Nanobody design against an AlpA family phage regulatory protein

The starting design is a nanobody modelled against an AlpA family phage regulatory protein from Rhodobacterales. Nothing here was measured in a lab: the structures and the verdict on each change are computed predictions.

Target: MPEHYLADVQPAARYGVHRSTPWRWTKTDPTFPQPIILSPGCTRWKLSDIEAWEEQKAAPVGRETALRSSR

Starting design: DVQLVESGGGSVQAGGSLRLSCAASGRTASIINLAWFRQAPGKEREFVVAIMRYTRRTSYADSVKGRFTISVDNAKDTVYLQMNSLKPEDTAVYYCAAAALDAEYGDAEEYWGLGTQVTVSS

The predicted pose of the binder on its target:
């Protein structure tokens, strides 16, 4: 499958957040995927990185240890 | 916030089938994963199945593989559990659960329904 690259509005719409939020998460969440500069003024997230990240984030529902204590 | 409401529980004979539903409401766009857990009296809550909302990847507990099927209807924000070939060991309260992203920090928060009783008699 070809790789898909997402502009900020796409992960924002995906998660129901403001378009500035993915940029903030890049700075505040060490696990959030870093975007890739494709050209001047064109910085995008790889869809495959977004999908892998949401897998990790979903683990707390079926795994109690990741966020319950000082983890 | 997210609210989850289960329905479809009941009593059936061994070998029978039931279909559970879990309707989500509130900030449902923030949900990335939905799951079913179950708890029999005197036992710890155990994982049954989960589905990733967008990729549709599923994960089943070994005890239910081949008998239970999860599906999601994103337009209705509803997840379903089709339970076939039911056994007395499947008797439990079934809980719907979801992982939803906090908008500020992107942390996953857990949300749970109140549960629906499933009773399988021999």
């Amino acid at each position: 499958m070809p790789e898909h690259y997402l502009a900020d509005v796409q992960p924002a719409a995906r998660y129901g957040v403001h378009r500035s939020t993915p940029w903030r998460w890049t700075k505040t969440d060490p696990t959030f995927p870093q975007p890739i500069i494709l050209s001047p003024g064109c910085t995008r997230w790889k869809l495959s990185d977004i999908e892998a990240w949401e897998e990790q984030k979903a683990a707390p529902v079926g795994r109690e240890t990741a966020l319950r204590s000082s983890r | 916030d997210v609210q989850l409401v289960e329905s479809g529980g009941g009593s059936v004979q061994a070998g029978g089938s039931l279909r559970l539903s879990c309707a989500a409401s509130g900030r449902t766009a923030s949900i990335i994963n939905l799951a079913w857990f179950r708890q029999a009296p005197g036992k710890e809550r155990e994982f049954v199945v989960a589905i990733m909302r967008y990729t549709r990847r599923t994960s089943y507990a070994d005890s239910v593989k081949g008998r239970f099927t999860i599906s999601v209807d994103n337009a209705k924000d509803t997840v379903y559990l089709q339970m076939n070939s039911l056994k007395p060991e499947d008797t439990a309260v079934y809980y719907c659960a979801a992982a939803a992203l906090d908008a500020e920090y992107g942390d996953a928060e857990e949300y749970w329904g109140l549960g629906t009783q499933v009773t399988v008699s021999s």

Numbering is sequential along each chain, not by an antibody scheme. The nanobody sits on a mostly helical surface. In CDR1, I32 rests against target Y15, E54, K57 and A58. CDR2 meets target R14 and the acidic E51, E54 and E55. In CDR3, L101 lies among target Y15, W25, W53 and K57, while the backbone that follows hydrogen-bonds to target R24, W25 and K57. Framework F37 covers target V61. Each variant is made from and compared with the template, the best design so far.

Variant 1. The substitutions are A to W at position 29, which grazes target R14, Y15 and G16, and G to Y at position 106, whose backbone hydrogen-bonds to target K57. Predicted affinity falls, and the variant has no reliable placement on the target. Two large rings replace very small residues, so crowding is plausible at either site.

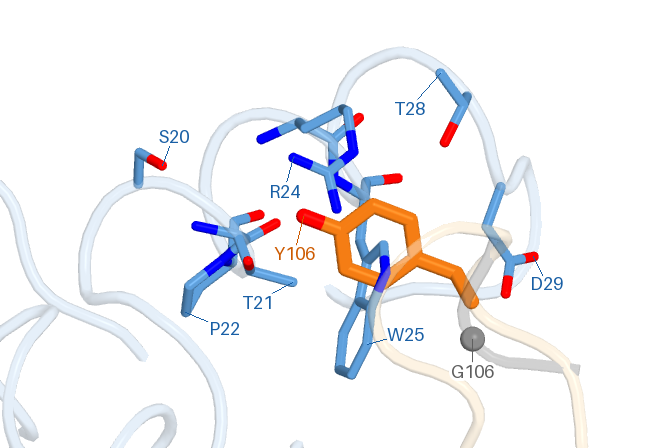
G to Y at position 106, overlaid on the template's pose near target R24, W25 and D29, with the old side chain gray, the new one orange and target residues blue. In every panel, a dashed line is a polar contact in that particular model; the text follows the consensus of the predictions, so the two can differ.

Variant 2. L to A at position 101 shortens the side chain lying among target Y15, W25, W53 and K57, and G to R at position 106 replaces the glycine bonded to target K57. The variant comes out behind in the prediction, with an uncertain pose. Alanine probably leaves the aromatic pocket underfilled, though arginine could also disturb the loop.

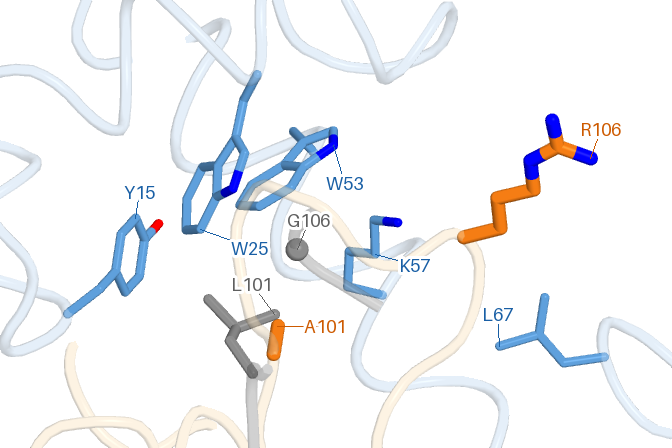
L to A at position 101 and G to R at position 106, overlaid on the template's pose by target Y15, W25, W53 and K57.

Variant 3. This combines I to G at position 32, A to L at position 103 and Y to L at position 105. I32 rests against target Y15, E54, K57 and A58, the A103 backbone bonds to target R24 and W25, and Y105 skims target W25 and D29. The modelled interaction gets weaker, and no dependable pose emerges. Losing the isoleucine's nonpolar surface is one likely cost, but the three effects cannot be separated.

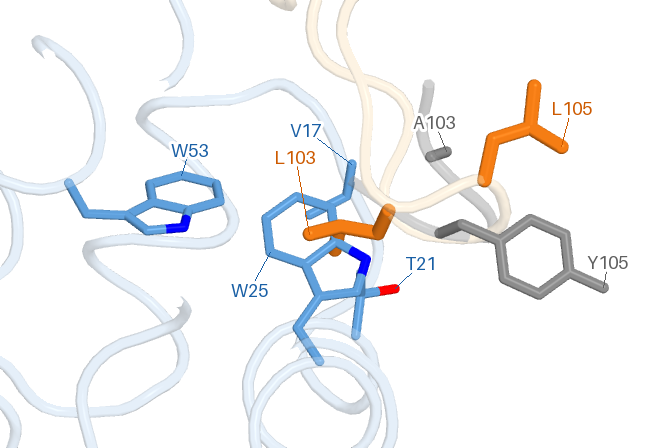
A to L at position 103 and Y to L at position 105, overlaid on the template's pose near target V17, T21, W25 and W53.

Variant 4. The substitutions are A to I at position 29, N to G at position 33 and D to S at position 102. A29 grazes target R14, Y15 and G16, N33 leans on target A58, and D102 brushes target W25. Predicted affinity rises, and this becomes the template. I29 settles against target Y15 and G16, while G33 and S102 make little contact. Binder R27 gains a hydrogen bond to the target G16 backbone and A35 reaches target V61, although A103 loses its bond to target W25. A better-seated CDR1 may explain the gain.

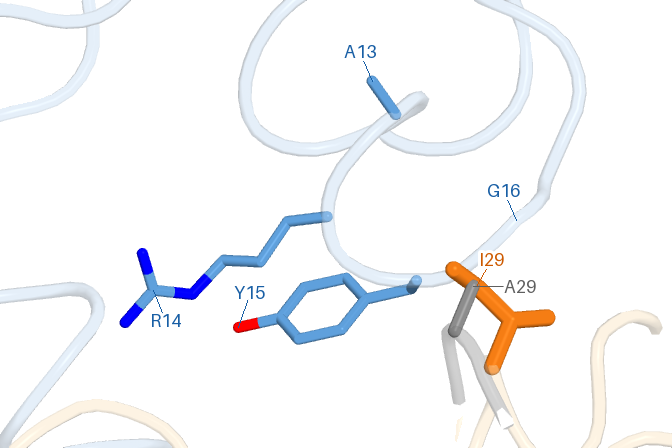
A to I at position 29, beside target R14, Y15 and G16.

Variant 5. I to W at position 32 enlarges the residue against target Y15, E54, K57 and A58. With it come A to D at position 50, which touches target G62, and G to Q at position 106, bonded to target K57. The combination is predicted to be severely damaging, leaving no trustworthy pose. Extra bulk at 32 or 106, or a partly buried charge at 50, could each be responsible.

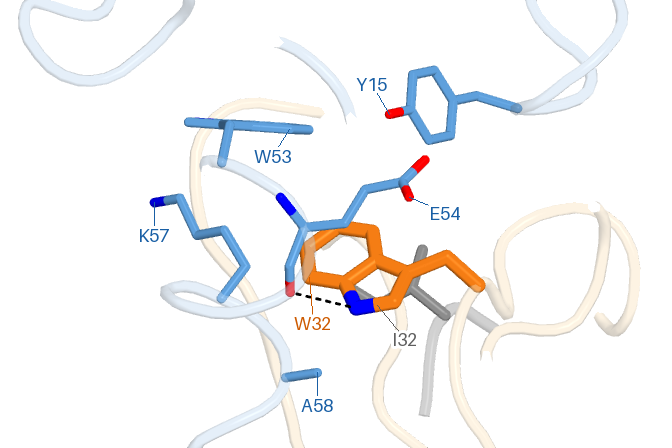
I to W at position 32, among target Y15, E54, K57 and A58.

Variant 6. I to A at position 29 trims the side chain against target Y15 and G16, and T to I at position 55 alters one touching target E51. This is expected to be a weaker binder. A29 only grazes the target, and binder R27 loses its hydrogen bond. I55 spreads over target E51, E54 and E55, but a hydrocarbon among carboxylates may hinder their hydration and offer little in return.

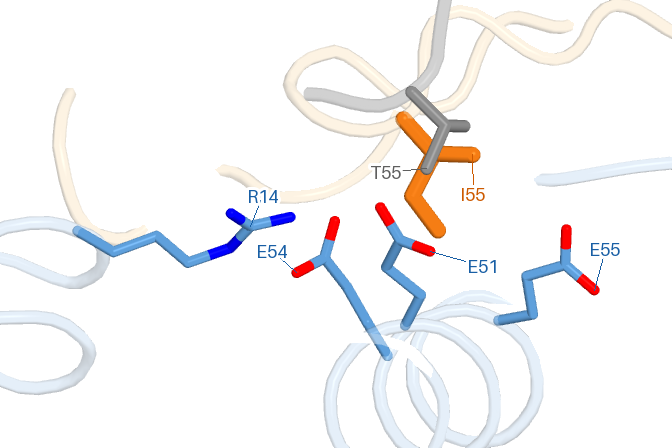
T to I at position 55, near target E51, E54 and E55.

Variant 7. G to V at position 33 adds a side chain where glycine scarcely reaches target A58, and S to D at position 102 restores the original residue at the edge of target W25. Predicted affinity rises sharply, and this becomes the template, carrying I29, V33 and D102. V33 contacts target A58 and V61, and the binder E104 backbone gains a bond to target W25. D102 remains peripheral, so valine's fit to the small nonpolar patch is the likelier cause, though aspartate may help shape CDR3.

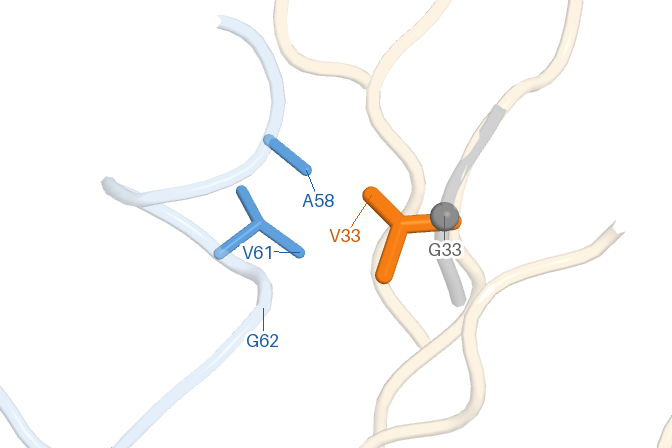
G to V at position 33, beside target A58, V61 and G62.

Variant 8. The substitutions are I to A at position 29, which lies against target Y15 and G16, and D to S at position 107, which in this template only brushes target K57. The pair is predicted to be tolerated, with essentially no change, and the template stays. Both new residues touch the target lightly, while binder Y54 gains contact with target Y15 and L101 with target W25. Neither I29 nor D107 appears essential here, which casts some suspicion on I55 in variant 6.

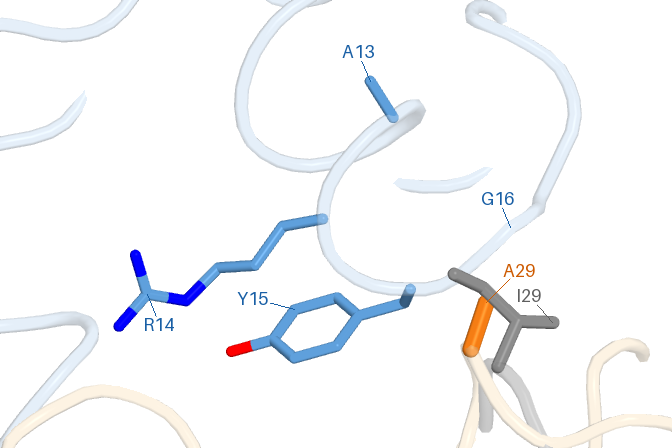
I to A at position 29, next to target R14, Y15 and G16.

Variant 9. This combines R to A at position 27, S to I at position 30 and R to T at position 57. R27 bonds to the target G16 backbone, S30 skims target Y15, and R57 forms a salt bridge with target E55 while lying near the like-charged target R63. The modelled interaction gets much weaker. A27 and T57 make no lasting contact. I30 reaches target Y15 and W25, but binder I32 slips off target Y15 and K57. Lost polar anchors and a displaced CDR1 may both contribute.

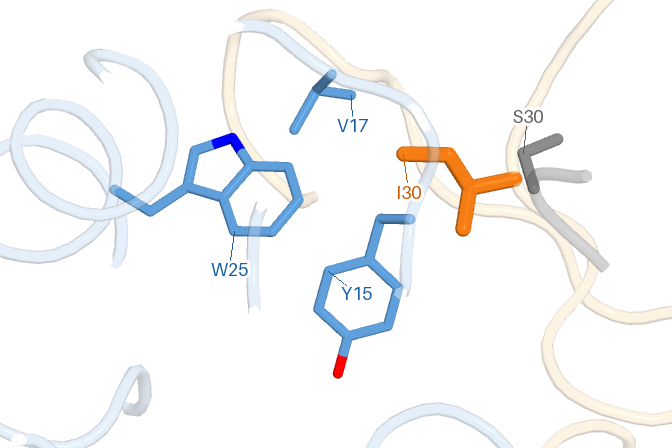
S to I at position 30, near target Y15, V17 and W25.

Variant 10. I to V at position 29 shortens the residue on target Y15 and G16, and A to Y at position 50 enlarges the one on target G62. Predicted affinity falls. Both keep their partners, but framework F47 loses contact with target R63. Since position 29 accepted alanine in variant 8, the tyrosine is the stronger suspect, perhaps too large for a site so close to the target backbone.

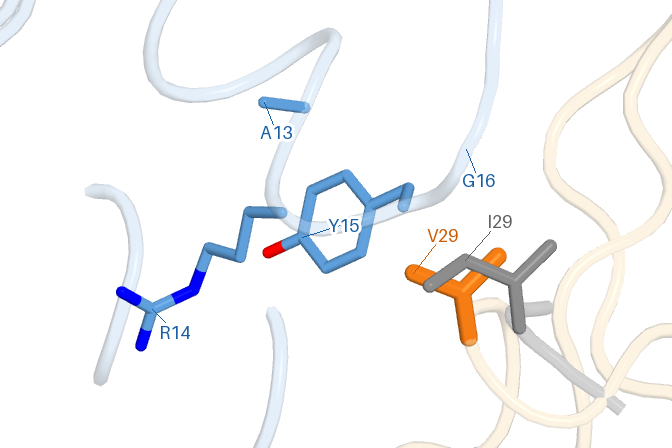
I to V at position 29, alongside target Y15 and G16.

Variant 11. The substitutions are S to N at position 30, at the fringe of target Y15, and L to A at position 101, which here contacts target Y15, W53 and K57. The variant comes out far behind in the prediction and cannot be placed with confidence. Its partner substitution is a modest one, so an emptied pocket at 101 is the more plausible explanation, as in variant 2.

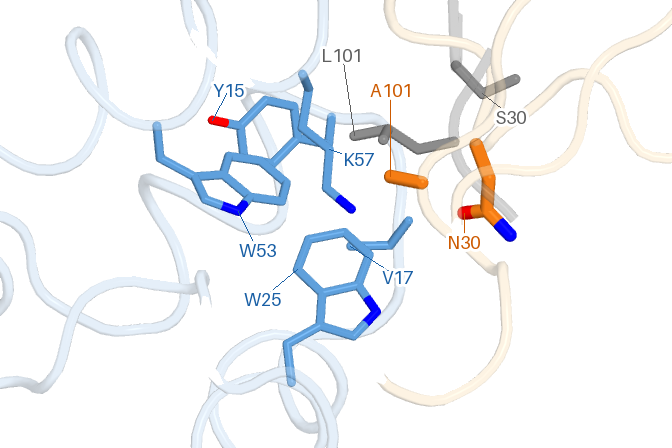
L to A at position 101 and S to N at position 30, with target Y15, W25, W53 and K57.

Variant 12. I to V at position 32 and L to A at position 101 shrink two residues that share target Y15 and K57, while D to S at position 107 changes one that brushes target K57. This is expected to be a much weaker binder, again without a reliable pose. S107 was tolerated in variant 8, which points to the loss of nonpolar volume around target Y15.

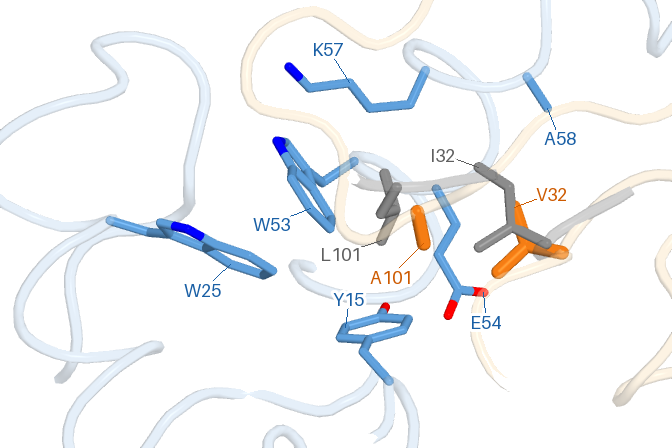
I to V at position 32 and L to A at position 101, overlaid on the template's pose by target Y15, W25, W53 and K57.

Variant 13. A to M at position 50 lengthens the residue on target G62, and L to I at position 101 reshapes the one against target Y15, W53 and K57. The modelled interaction gets weaker. M50 still touches target G62, and I101 keeps the leucine's partners and adds target W25. The contacts do not explain the decline; bulk at 50 or branching close to the backbone at 101 might.

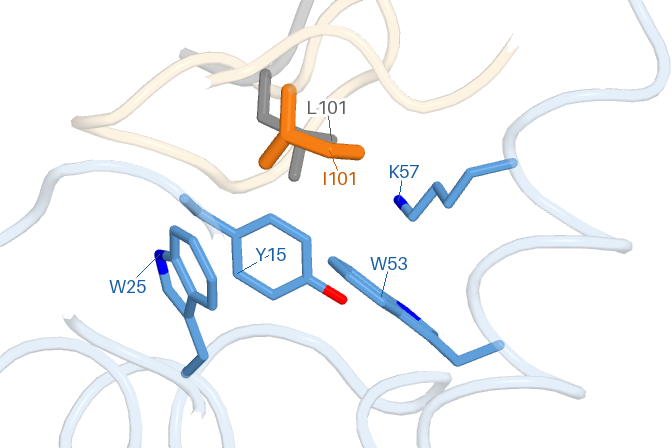
L to I at position 101, among target Y15, W25, W53 and K57.

Variant 14. Y to F at position 54 removes the hydroxyl from a residue that rests on target R14 and hydrogen-bonds to its backbone. R to S at position 57 replaces the salt-bridge partner of target E55. The pair is predicted to be damaging. F54 lies against target R14 and Y15 without the hydrogen bond, and S57 has no stable contact. Either loss could matter, though the missing salt bridge is shared with variant 9.

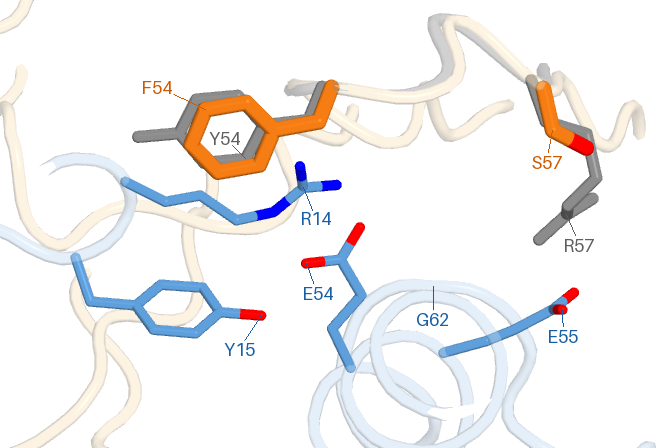
Y to F at position 54 and R to S at position 57, near target R14, Y15 and E55.

Variant 15. This combines I to L at position 29, L to I at position 101 and A to G at position 103. I29 contacts target Y15 and G16, L101 contacts target Y15, W53 and K57, and A103 skims target V17, T21, R24 and W25. Predicted affinity falls. The G103 backbone bonds to target R24 and W25, and I101 gains target W25, but both L29 and I101 lose target Y15. Together with variant 13, this suggests that leucine's shape suits the pocket better.

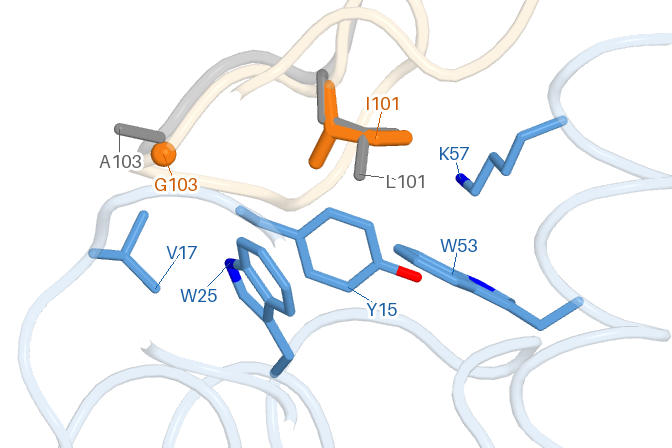
L to I at position 101 and A to G at position 103, with target Y15, V17, W25 and W53.

Variant 16. The substitutions are G to L at position 106, whose backbone bonds to target K57, and E to I at position 110, which touches target V61. The variant comes out far behind in the prediction. L106 keeps the bond and adds contacts with target W25, D29, F32 and W53, and I110 touches target V61 and L67. However, binder F37, F47 and A50 lose contacts with target V61, E64 and G62, respectively. The added bulk may lever the nanobody's body away from the target.

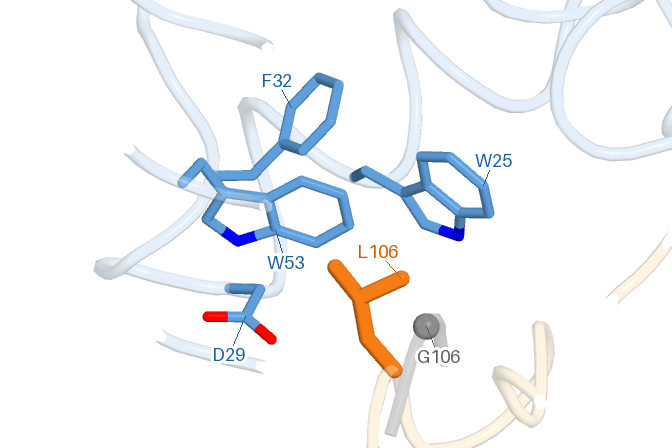
G to L at position 106, near target W25, D29, F32 and W53.

Variant 17. V to R at position 33 puts a long, charged side chain at the site on target A58 and V61, and A to V at position 108 enlarges the residue on target K57. This is expected to be a weaker binder. R33 hydrogen-bonds to the target A58 backbone, and V108 stays on target K57. Both R33 and framework F37 lose target V61, however, and binder I32 loses target K57. One new hydrogen bond apparently does not repay the lost nonpolar fit.

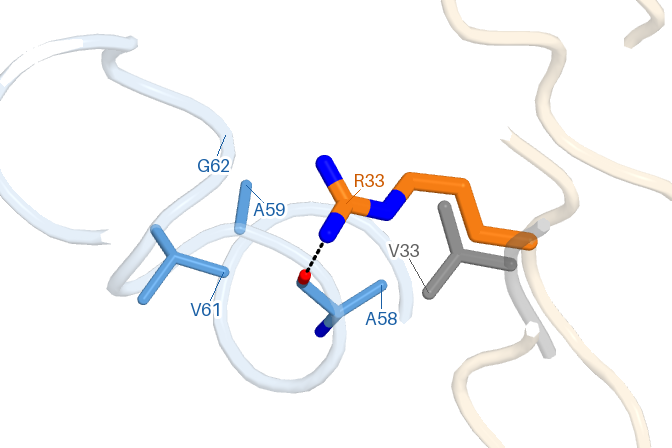
V to R at position 33, beside target A58, V61 and G62.

Variant 18. Y to M at position 54 replaces the ring that rests on target R14 and bonds to its backbone, and Y to T at position 105 shrinks a residue skimming target W25 and D29. The pair is predicted to be advantageous and is carried forward. M54 stays against target R14, binder R53 takes over the backbone hydrogen bond, and T105 remains peripheral. Flexible methionine may let R53 approach, though the threonine could contribute too. The tyrosine at 54 is evidently dispensable, which points further toward the loss of R57 in variant 14.

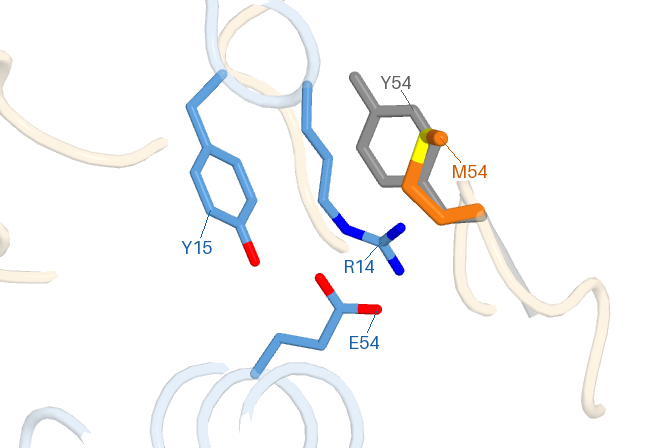
Y to M at position 54, next to target R14, Y15 and E54.

Variant 18 is the best design overall, with a confidently modelled interface and a predicted affinity far above that of the start. It carries A to I at position 29, N to V at position 33, Y to M at position 54 and Y to T at position 105.

Final design: DVQLVESGGGSVQAGGSLRLSCAASGRTISIIVLAWFRQAPGKEREFVVAIMRMTRRTSYADSVKGRFTISVDNAKDTVYLQMNSLKPEDTAVYYCAAAALDAETGDAEEYWGLGTQVTVSS

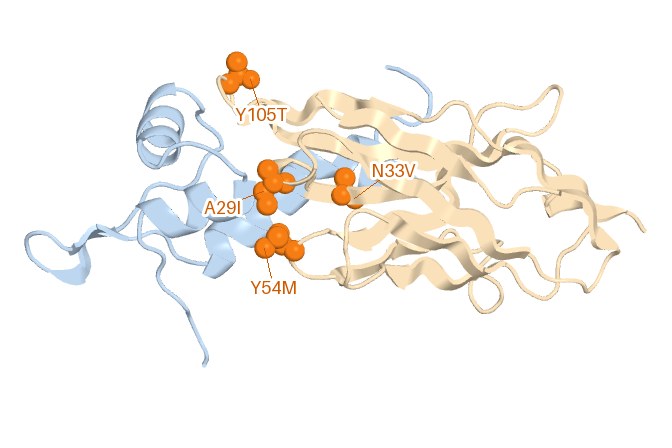
The final complex, with the target pale blue, the binder pale orange and side chains that differ from the start as orange spheres.

Every variant changes several residues, so preferences at single positions are inferences. The predictions favor a closely fitted nonpolar core: leucine at binder position 101 among target Y15, W25, W53 and K57, isoleucine at 32 beside it, and valine at 33 over target A58 and V61, backed by framework F37. Around that core they favor arginine at 57 for target E55, hydrogen bonds to the target backbone at R14 and G16, and a CDR3 backbone free to bond with target R24, W25 and K57. Positions 29, 54, 105 and 107 appear to allow more variety.

The predictions disfavor shrinking the side chains at 32 or 101, replacing G106, enlarging A50 and placing a long, charged residue at 33. Added contacts often accompany a weaker modelled interaction, so the designs favored are those that fill a small gap while keeping the existing contacts around target Y15 and V61.